# Mutating an antibody Fv against a Paenibacillus sigma factor

The starting design is an antibody Fv that lies across a mostly helical face of an ECF-subfamily RNA polymerase sigma-70 factor from Paenibacillus.

Target sequence: MKRQTTEENLELQAFMKQQSPMTRLLIQLKYVEGYTIEEITEMTEMPLNTIKAKIDNTIKLFKQNRRGIM

Starting design: VH: DVQLQESGPGLVKPSQSLSLTCSVTGYSITSGYFWSWIRQFPGNKLEWMGYISYSGRTLFNPSLKSRFSITRDTSKNQFFLKLNSVTTEDTATYYCTRVVLEIIYFDFWGQGTSVTVSS VL: DIQLTQTTSSLSASLGDRVTISCRASQDYSNNINWYQQKPDGTVKLLIYYASNLHSGVPSRFTASGSGRDYSLAISNLEQEDIATYFCQQGYILPWTFGGGTKLEIK

Predicted complex (target, then binder):
């Protein structure tokens, strides 16, 4: 079995340390704990559109970093 | 100015429920921040349990889900911990705290209340 | 795994000394490390937030530094009131966790 999951996990960890504490919390709540954006806005008291923007931008940047190998 | 004070029983029997109260003075728990419970086991280990936000929403330590609830009474400026079906492993000093979530630290703590779970 | 290690569990020093308490993280926590003082009577106060920021009302003889996985709290000109256990805490990833503490005694 390929060890890509370990390498991807290390890449995710390195990328996440560049994010603000709040952004890291939002990503963890959404993708690790499985909360909806509506639940996260209530849990964190952050506006829903702000959460969507932070999560969407973070995911976009993460995908760009992985695809930016040229 | 902001003060937190825990209260509740010091002794609880196994399988019963543990109920603790945090009374807050100097700041309204509905005006901001996140209001949290932390416990300290014998041997000094500290464990964050969860919080209730100023609008009444909760976030729990994912390792501890389903065993407790955090609620509040805004008219008394109090929030509560209820831990169900306790065992001796729940013996600890319980602290209530205020969380600054933007950077994630606990800026004010209560004095702590010792709880022993014993037959 | 999400761990903070304070390898020194107990430390003895003299009044007026400078001591350093270490906290090693299991991974790079990007300075999201806080420090707390627990007095012998059990009371707890925040000392330092986000690696190096002094909390309001904390004496300037407390300083802290670090980056990556290695963080430290320094206390200069030790006073009797500094007898306490000191904890680091990470706010980087859920669950937020604490180090095991370093008990400071003055001899």
């Amino acid at each position: 079995m390929k060890r890509q999951t370990t390498e991807e996990n290390l890449e995710l960890q390195a990328f996440m340390k560049q994010q603000s504490p709040m952004t890291r919390l939002l990503i963890q709540l959404k993708y690790v704990e499985g909360y909806t954006i509506e639940e996260i806005t209530e849990m964190t008291e952050m506006p829903l559109n702000t959460i969507k923007a932070k999560i969407d931008n973070t995911i976009k940047l993460f995908k760009q970093n992985r695809r930016g190998i040229m | 100015d902001v003060q937190l004070q825990e209260s509740g029983p010091g002794l609880v029997k196994p399988s019963q429920s543990l109920s603790l109260t945090c009374s807050v003075t100097g700041y309204s728990i509905t005006s901001g921040y996140f209001w949290s419970w932390i416990r300290q086991f014998p041997g000094n280990k500290l464990e964050w349990m969860g919080y209730i936000s100023y609008s009444g929403r909760t976030l729990f330590n994912p390792s501890l889900k389903s065993r407790f609830s955090i609620t509040r009474d805004t008219s008394k400026n109090q929030f509560f911990l209820k831990l169900n079906s306790v065992t001796t492993e729940d013996t600890a000093t319980y602290y209530c705290t205020r969380v600054v979530l933007e950077i994630i630290y606990f800026d004010f703590w209560g004095q702590g209340t010792s709880v022993t779970v014993s037959s | 795994d999400i761990q903070l290690t304070q390898t020194t569990s107990s430390l003895s020093a003299s009044l007026g000394d400078r001591v350093t308490i270490s906290c090693r993280a299991s991974q790079d926590y990007s300075n999201n490390i806080n420090w707390y003082q627990q007095k012998p009577d059990g009371t707890v106060k925040l000392l330092i937030y986000y690696a190096s920021n002094l909390h309001s009302g904390v004496p300037s003889r407390f300083t802290a530094s670090g980056s990556g996985r290695d963080y430290s709290l320094a206390i200069s000109n030790l006073e009797q009131e500094d007898i306490a256990t000191y904890f680091c805490q990470q706010g980087y990833i859920l669950p937020w966790t604490f180090g095991g503490g370093t008990k400071l005694e003055i001899k």

Numbering runs sequentially along each chain, without an antibody numbering scheme. All structures and binding effects here are computed, not measured.

Heavy S53, Y54 and S55 in CDR-H2 gather around target E45, an acidic loop residue, with heavy F34 alongside. Heavy R57 forms a salt bridge with target E42, and heavy L101 rests against target M22, L25 and T44. The light chain covers target K17, P21, R24, L25 and Q28. Each variant is built on the incumbent, the best design so far, and compared with it.

## Heavy S55D and light S30I

My prediction is that heavy S55D/light S30I greatly weakens binding. Heavy S55 hydrogen-bonds to target E45 through both backbone and side chain, while light S30 hydrogen-bonds to the backbone of target K17. The variant has no reliable placement on the target. Aspartate may repel E45, and isoleucine lacks serine's hydroxyl, but either could be responsible. Both are dropped.

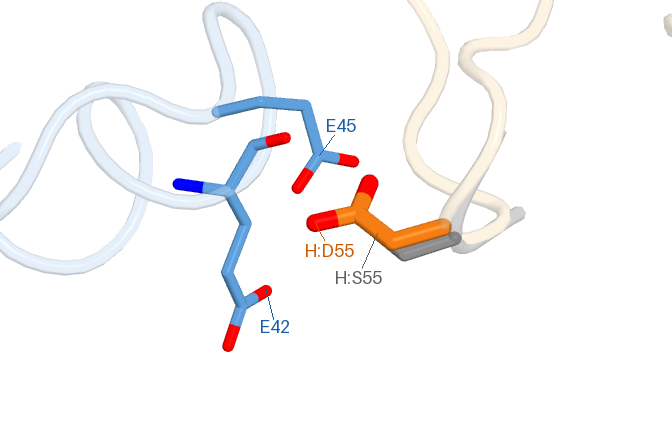
Heavy S55D near target E42 and E45, overlaid on the earlier design's pose, with the old side chain gray, the new one orange and target residues blue. Here and below, any dashes link polar atoms that lie close in one sampled model; the description keeps to bonds found in a majority of the models.

## Heavy S55G and L59F

With heavy S55G/L59F, predicted binding falls far below the incumbent's. Glycine removes the hydroxyl facing target E45, and phenylalanine replaces the leucine touching target L29. No dependable pose emerges. A rigid ring may fit poorly there, though the pair leaves the cause open. The starting design stays.

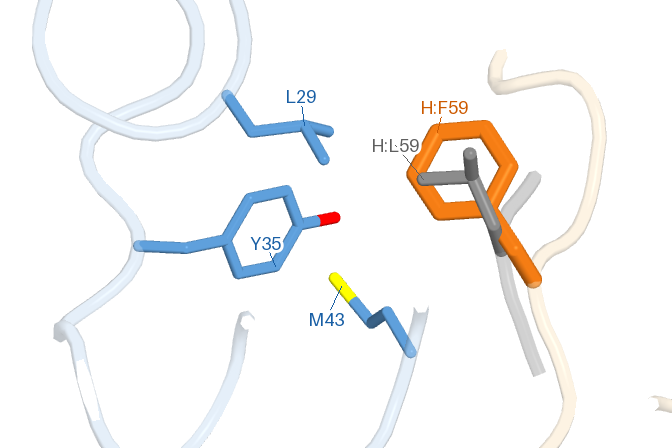
Heavy L59F with target L29, Y35 and M43.

## Heavy F34W

For binding to the target, heavy F34W is predicted to be highly detrimental. F34, in CDR-H1, sits against target T44 and E45; with tryptophan, the pose becomes uncertain. The site plausibly has room for a single ring but not a fused pair, and F34 is retained.

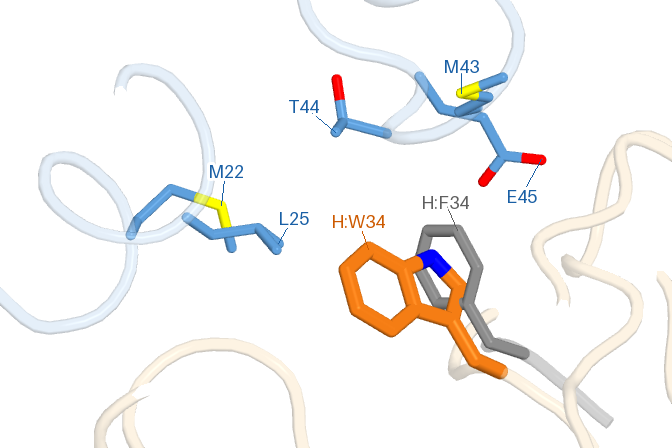
Heavy F34W with target M22, L25, M43, T44 and E45.

## Heavy S53Q and Y54V

For this binder, heavy S53Q/Y54V is expected to hinder binding severely. S53 hydrogen-bonds to target E45, and Y54 lies against the same residue. The variant finds no convincing orientation. Glutamine may be too long, or valine may give too little cover in place of the ring. Neither is kept.

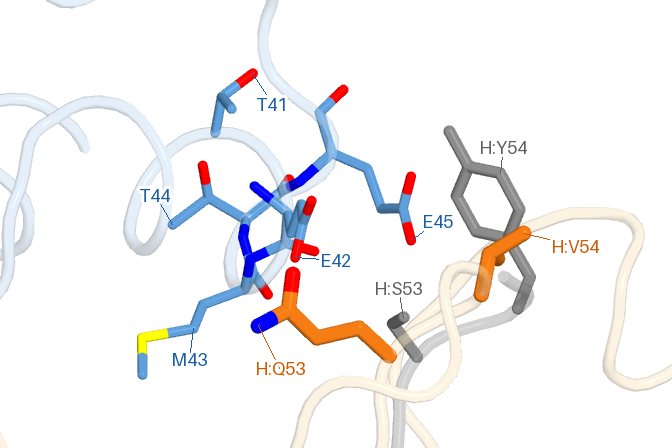
Heavy S53Q/Y54V overlaid on the earlier design's pose, with target T41 through E45.

## Heavy Y54F and I103W

Heavy Y54F/I103W is predicted to leave binding about unchanged. F54 keeps the contact with target E45, suggesting that the tyrosine hydroxyl is dispensable. W103, in CDR-H3, only grazes target P21, as isoleucine does, while neighboring heavy I104 settles against that proline. With no clear gain, the incumbent stands.

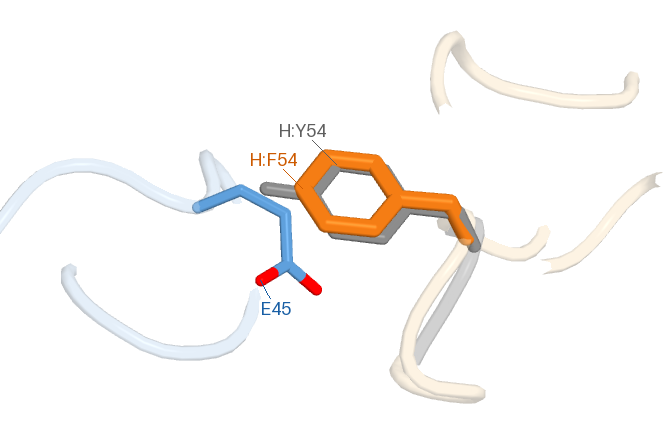
Heavy Y54F beside target E45.

## Heavy Y54D

In the heavy Y54D variant, the modelled association with the target is much weaker than in the incumbent. The ring lying against target E45 gives way to a short carboxylate, and the pose is no longer trustworthy. Lost packing and repulsion between like charges are both plausible causes. Y54 stays.

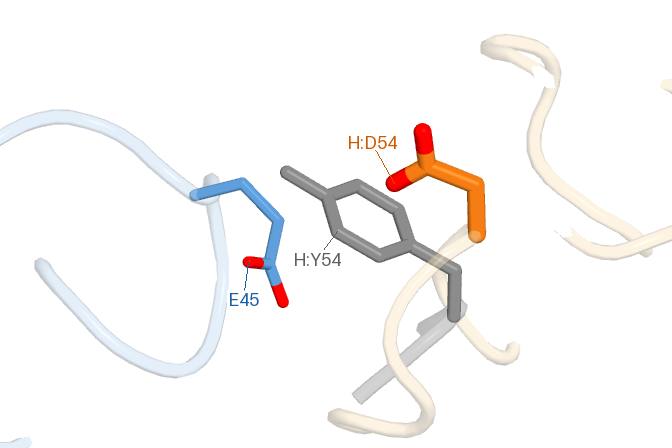
Heavy Y54D beside target E45.

## Heavy E102D

I expect heavy E102D to leave binding essentially unchanged. Glutamate and aspartate both merely brush target P21 and M22. Shortening a peripheral side chain while preserving its charge seems to matter little, and the mutation is not adopted.

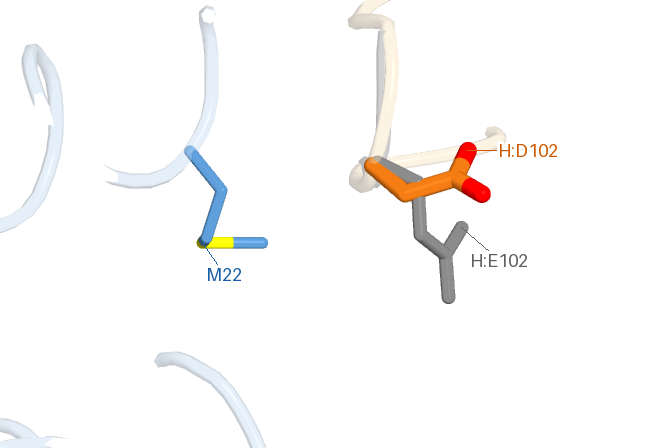
Heavy E102D near target M22.

## Heavy I104Y and light Y92W

Heavy I104Y/light Y92W sends predicted binding sharply down. Light Y92, in CDR-L3, rests against target K17 and R24, hydrogen-bonding to the former's backbone and, through its own backbone, to the latter. Heavy I104 only skims target P21. The variant cannot be placed with confidence. Tryptophan lacks tyrosine's hydroxyl, and either larger side chain could crowd the helix. Both are discarded.

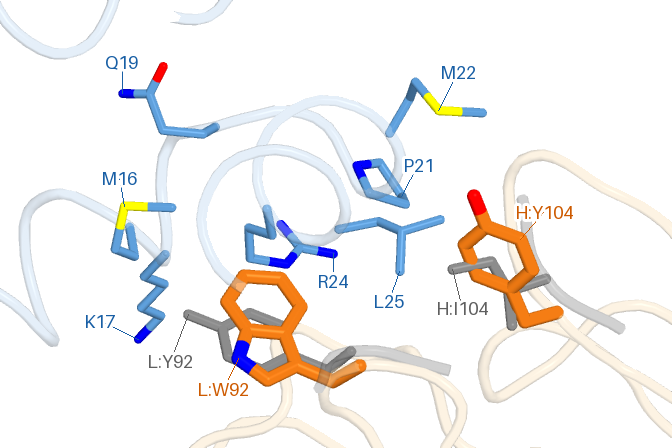
Light Y92W and heavy I104Y, with target residues including K17, P21, R24 and L25.

## Heavy I103L

For target binding, heavy I103L is computed to be beneficial. Leucine, like isoleucine, makes only glancing contact with target P21, so the contacts do not explain the gain. Moving the branch away from the backbone may ease the shape of CDR-H3. This variant becomes the incumbent.

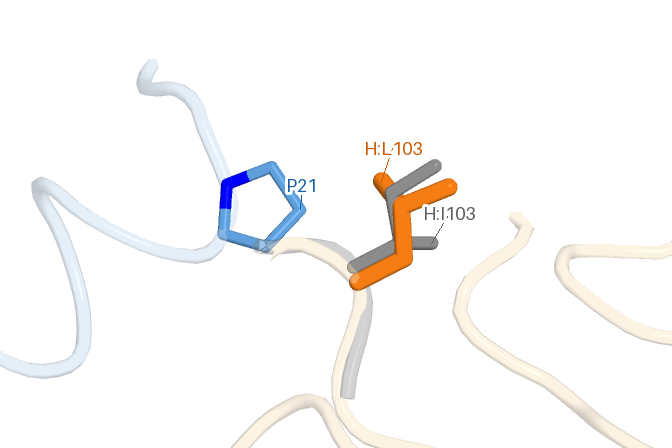
Heavy I103L near target P21.

## Heavy R57H and I104P

Heavy R57H/I104P is predicted to help binding. H57 stays against target E42 but gives up arginine's salt bridge. P104 has no steady target contact, where isoleucine brushed P21 and L25, and light W96 loses its contact with target L25. These losses do not account for an improvement. Proline may stiffen the loop, or histidine may fit more compactly, but neither can be credited alone. Both join heavy I103L in the incumbent.

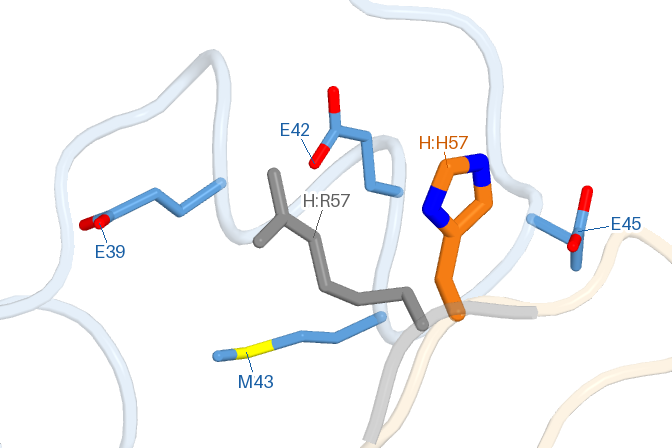
Heavy R57H with target E39, E42, M43 and E45.

## Heavy Y51S and L101I

Heavy Y51S/L101I is predicted to weaken binding substantially. Y51 hydrogen-bonds to the backbone of target M43, and L101 nestles among target M22, L25 and T44. The variant has no well-defined pose. Serine is probably too short to make tyrosine's bond, and isoleucine may fit the patch differently; their effects cannot be separated. The incumbent holds.

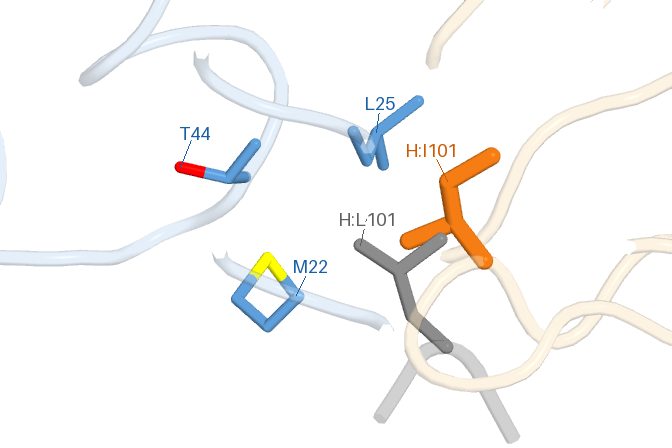
Heavy L101I with target M22, L25 and T44.

## Heavy S53N and light I93S

In the heavy S53N/light I93S variant, modelled binding is far weaker than in the incumbent. N53 preserves serine's contacts with target E45 and adds hydrogen bonds to the backbone of target E42 and M43. Light S93, however, scarcely reaches target Q28, which isoleucine covers. The lost packing may outweigh the new bonds, or asparagine may carry its own cost in a tight site. Neither is carried forward.

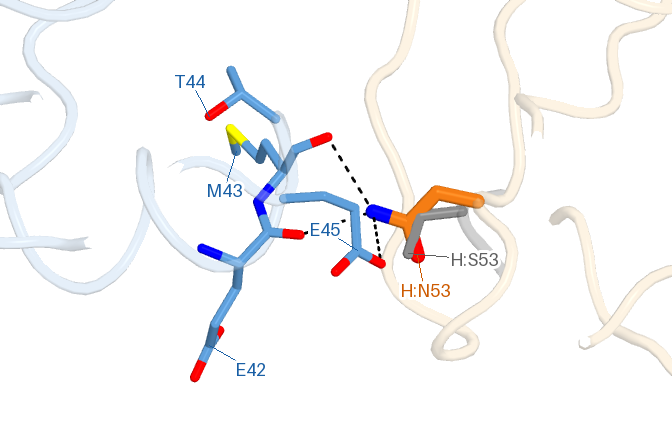
Heavy S53N with target E42, M43, T44 and E45.

## Heavy L59Q

My expectation is that heavy L59Q greatly weakens binding. In the incumbent, L59 lies against target L29 and M43, both hydrophobic. With glutamine, no reliable pose remains. A polar amide probably suits this greasy surface poorly, so leucine is retained.

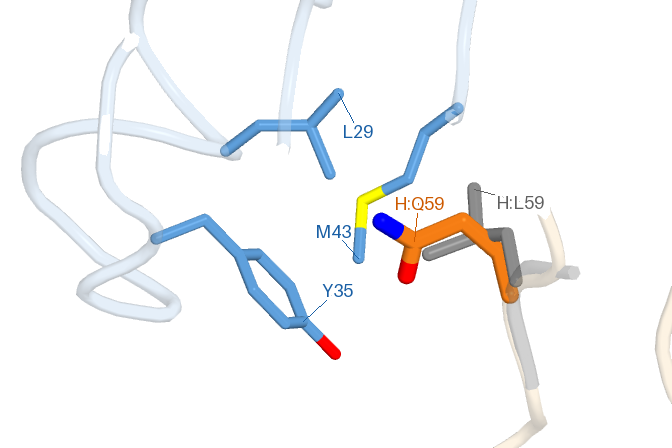
Heavy L59Q overlaid on the earlier design's pose, with target L29, Y35 and M43.

## Heavy S55G

With heavy S55G, predicted binding rises above the incumbent's. Glycine keeps the backbone hydrogen bond to target E45 and loses the side-chain one, while heavy H57 gains a hydrogen bond to E45. Removing the hydroxyl may make room for histidine. The earlier poor result with S55G could reflect its partner L59F, although that variant also still had R57. The mutation enters the incumbent.

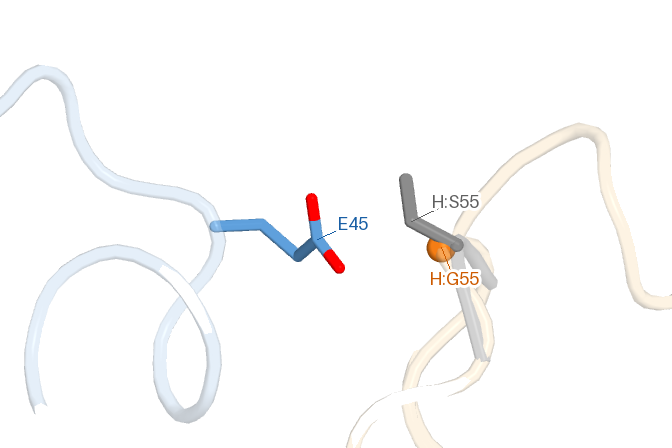
Heavy S55G beside target E45.

## Light L94P

For binding to the target, light L94P is predicted to be strongly detrimental. Proline still contacts target L25 and Q28, but leucine's backbone hydrogen bond to Q28 disappears, as does the contact between heavy P62 and target E33. Proline has no backbone NH to donate, which likely explains the missing bond. L94 stays.

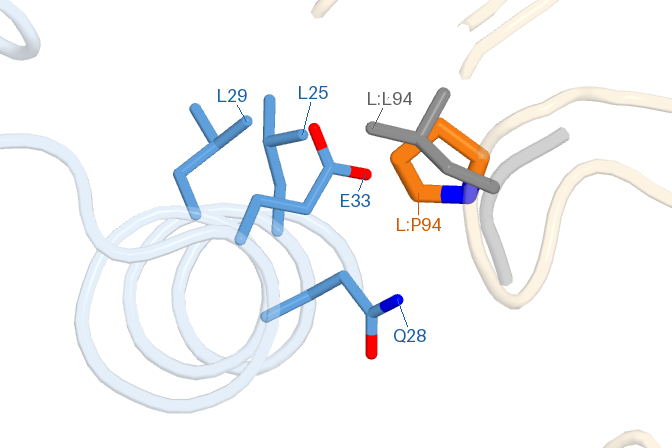
Light L94P with target L25, Q28, L29 and E33.

## The resulting design

The best design carries heavy S55G/R57H/I103L/I104P with an unchanged light chain. Its modelled interface is confident, and it is predicted to bind far better than the start.

Final design: VH: DVQLQESGPGLVKPSQSLSLTCSVTGYSITSGYFWSWIRQFPGNKLEWMGYISYGGHTLFNPSLKSRFSITRDTSKNQFFLKLNSVTTEDTATYYCTRVVLELPYFDFWGQGTSVTVSS VL: DIQLTQTTSSLSASLGDRVTISCRASQDYSNNINWYQQKPDGTVKLLIYYASNLHSGVPSRFTASGSGRDYSLAISNLEQEDIATYFCQQGYILPWTFGGGTKLEIK

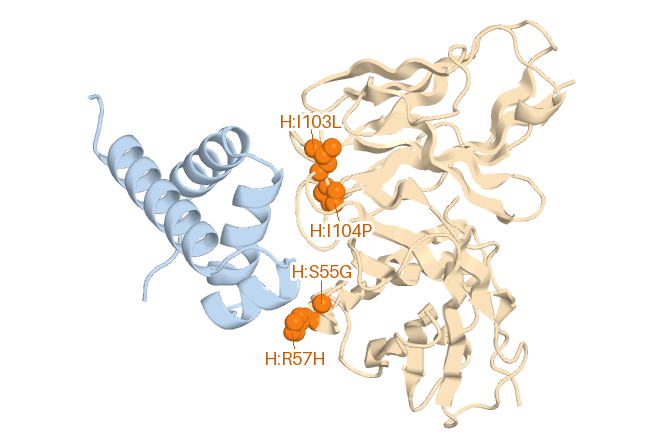
The whole final complex, with the target pale blue, the binder pale orange and side chains that differ from the start as orange spheres.

## What this target wants from a binder

Around target E45, the predictions favor compact hydrogen-bonding groups flanked by rings: heavy S53, the backbone of heavy G55 and heavy H57, with heavy F34 and tyrosine or phenylalanine at heavy 54. Heavy Y51 reaches the backbone of target M43.

The hydrophobic surface is best served in these models by leucines: heavy L59 against target L29 and M43, heavy L101 against M22, L25 and T44, and light L94 against L25 and Q28. Light I93 also covers Q28, while light D28 pairs with target K17 and light Y92 spans K17 and R24. At the edge of CDR-H3, the predictions favor heavy L103 and, as tested alongside H57, heavy P104, despite little direct contact.

They disfavor acidic side chains next to target E45, tryptophan at heavy 34, a polar residue at heavy 59 and proline at light 94, where the backbone needs to remain free to hydrogen-bond.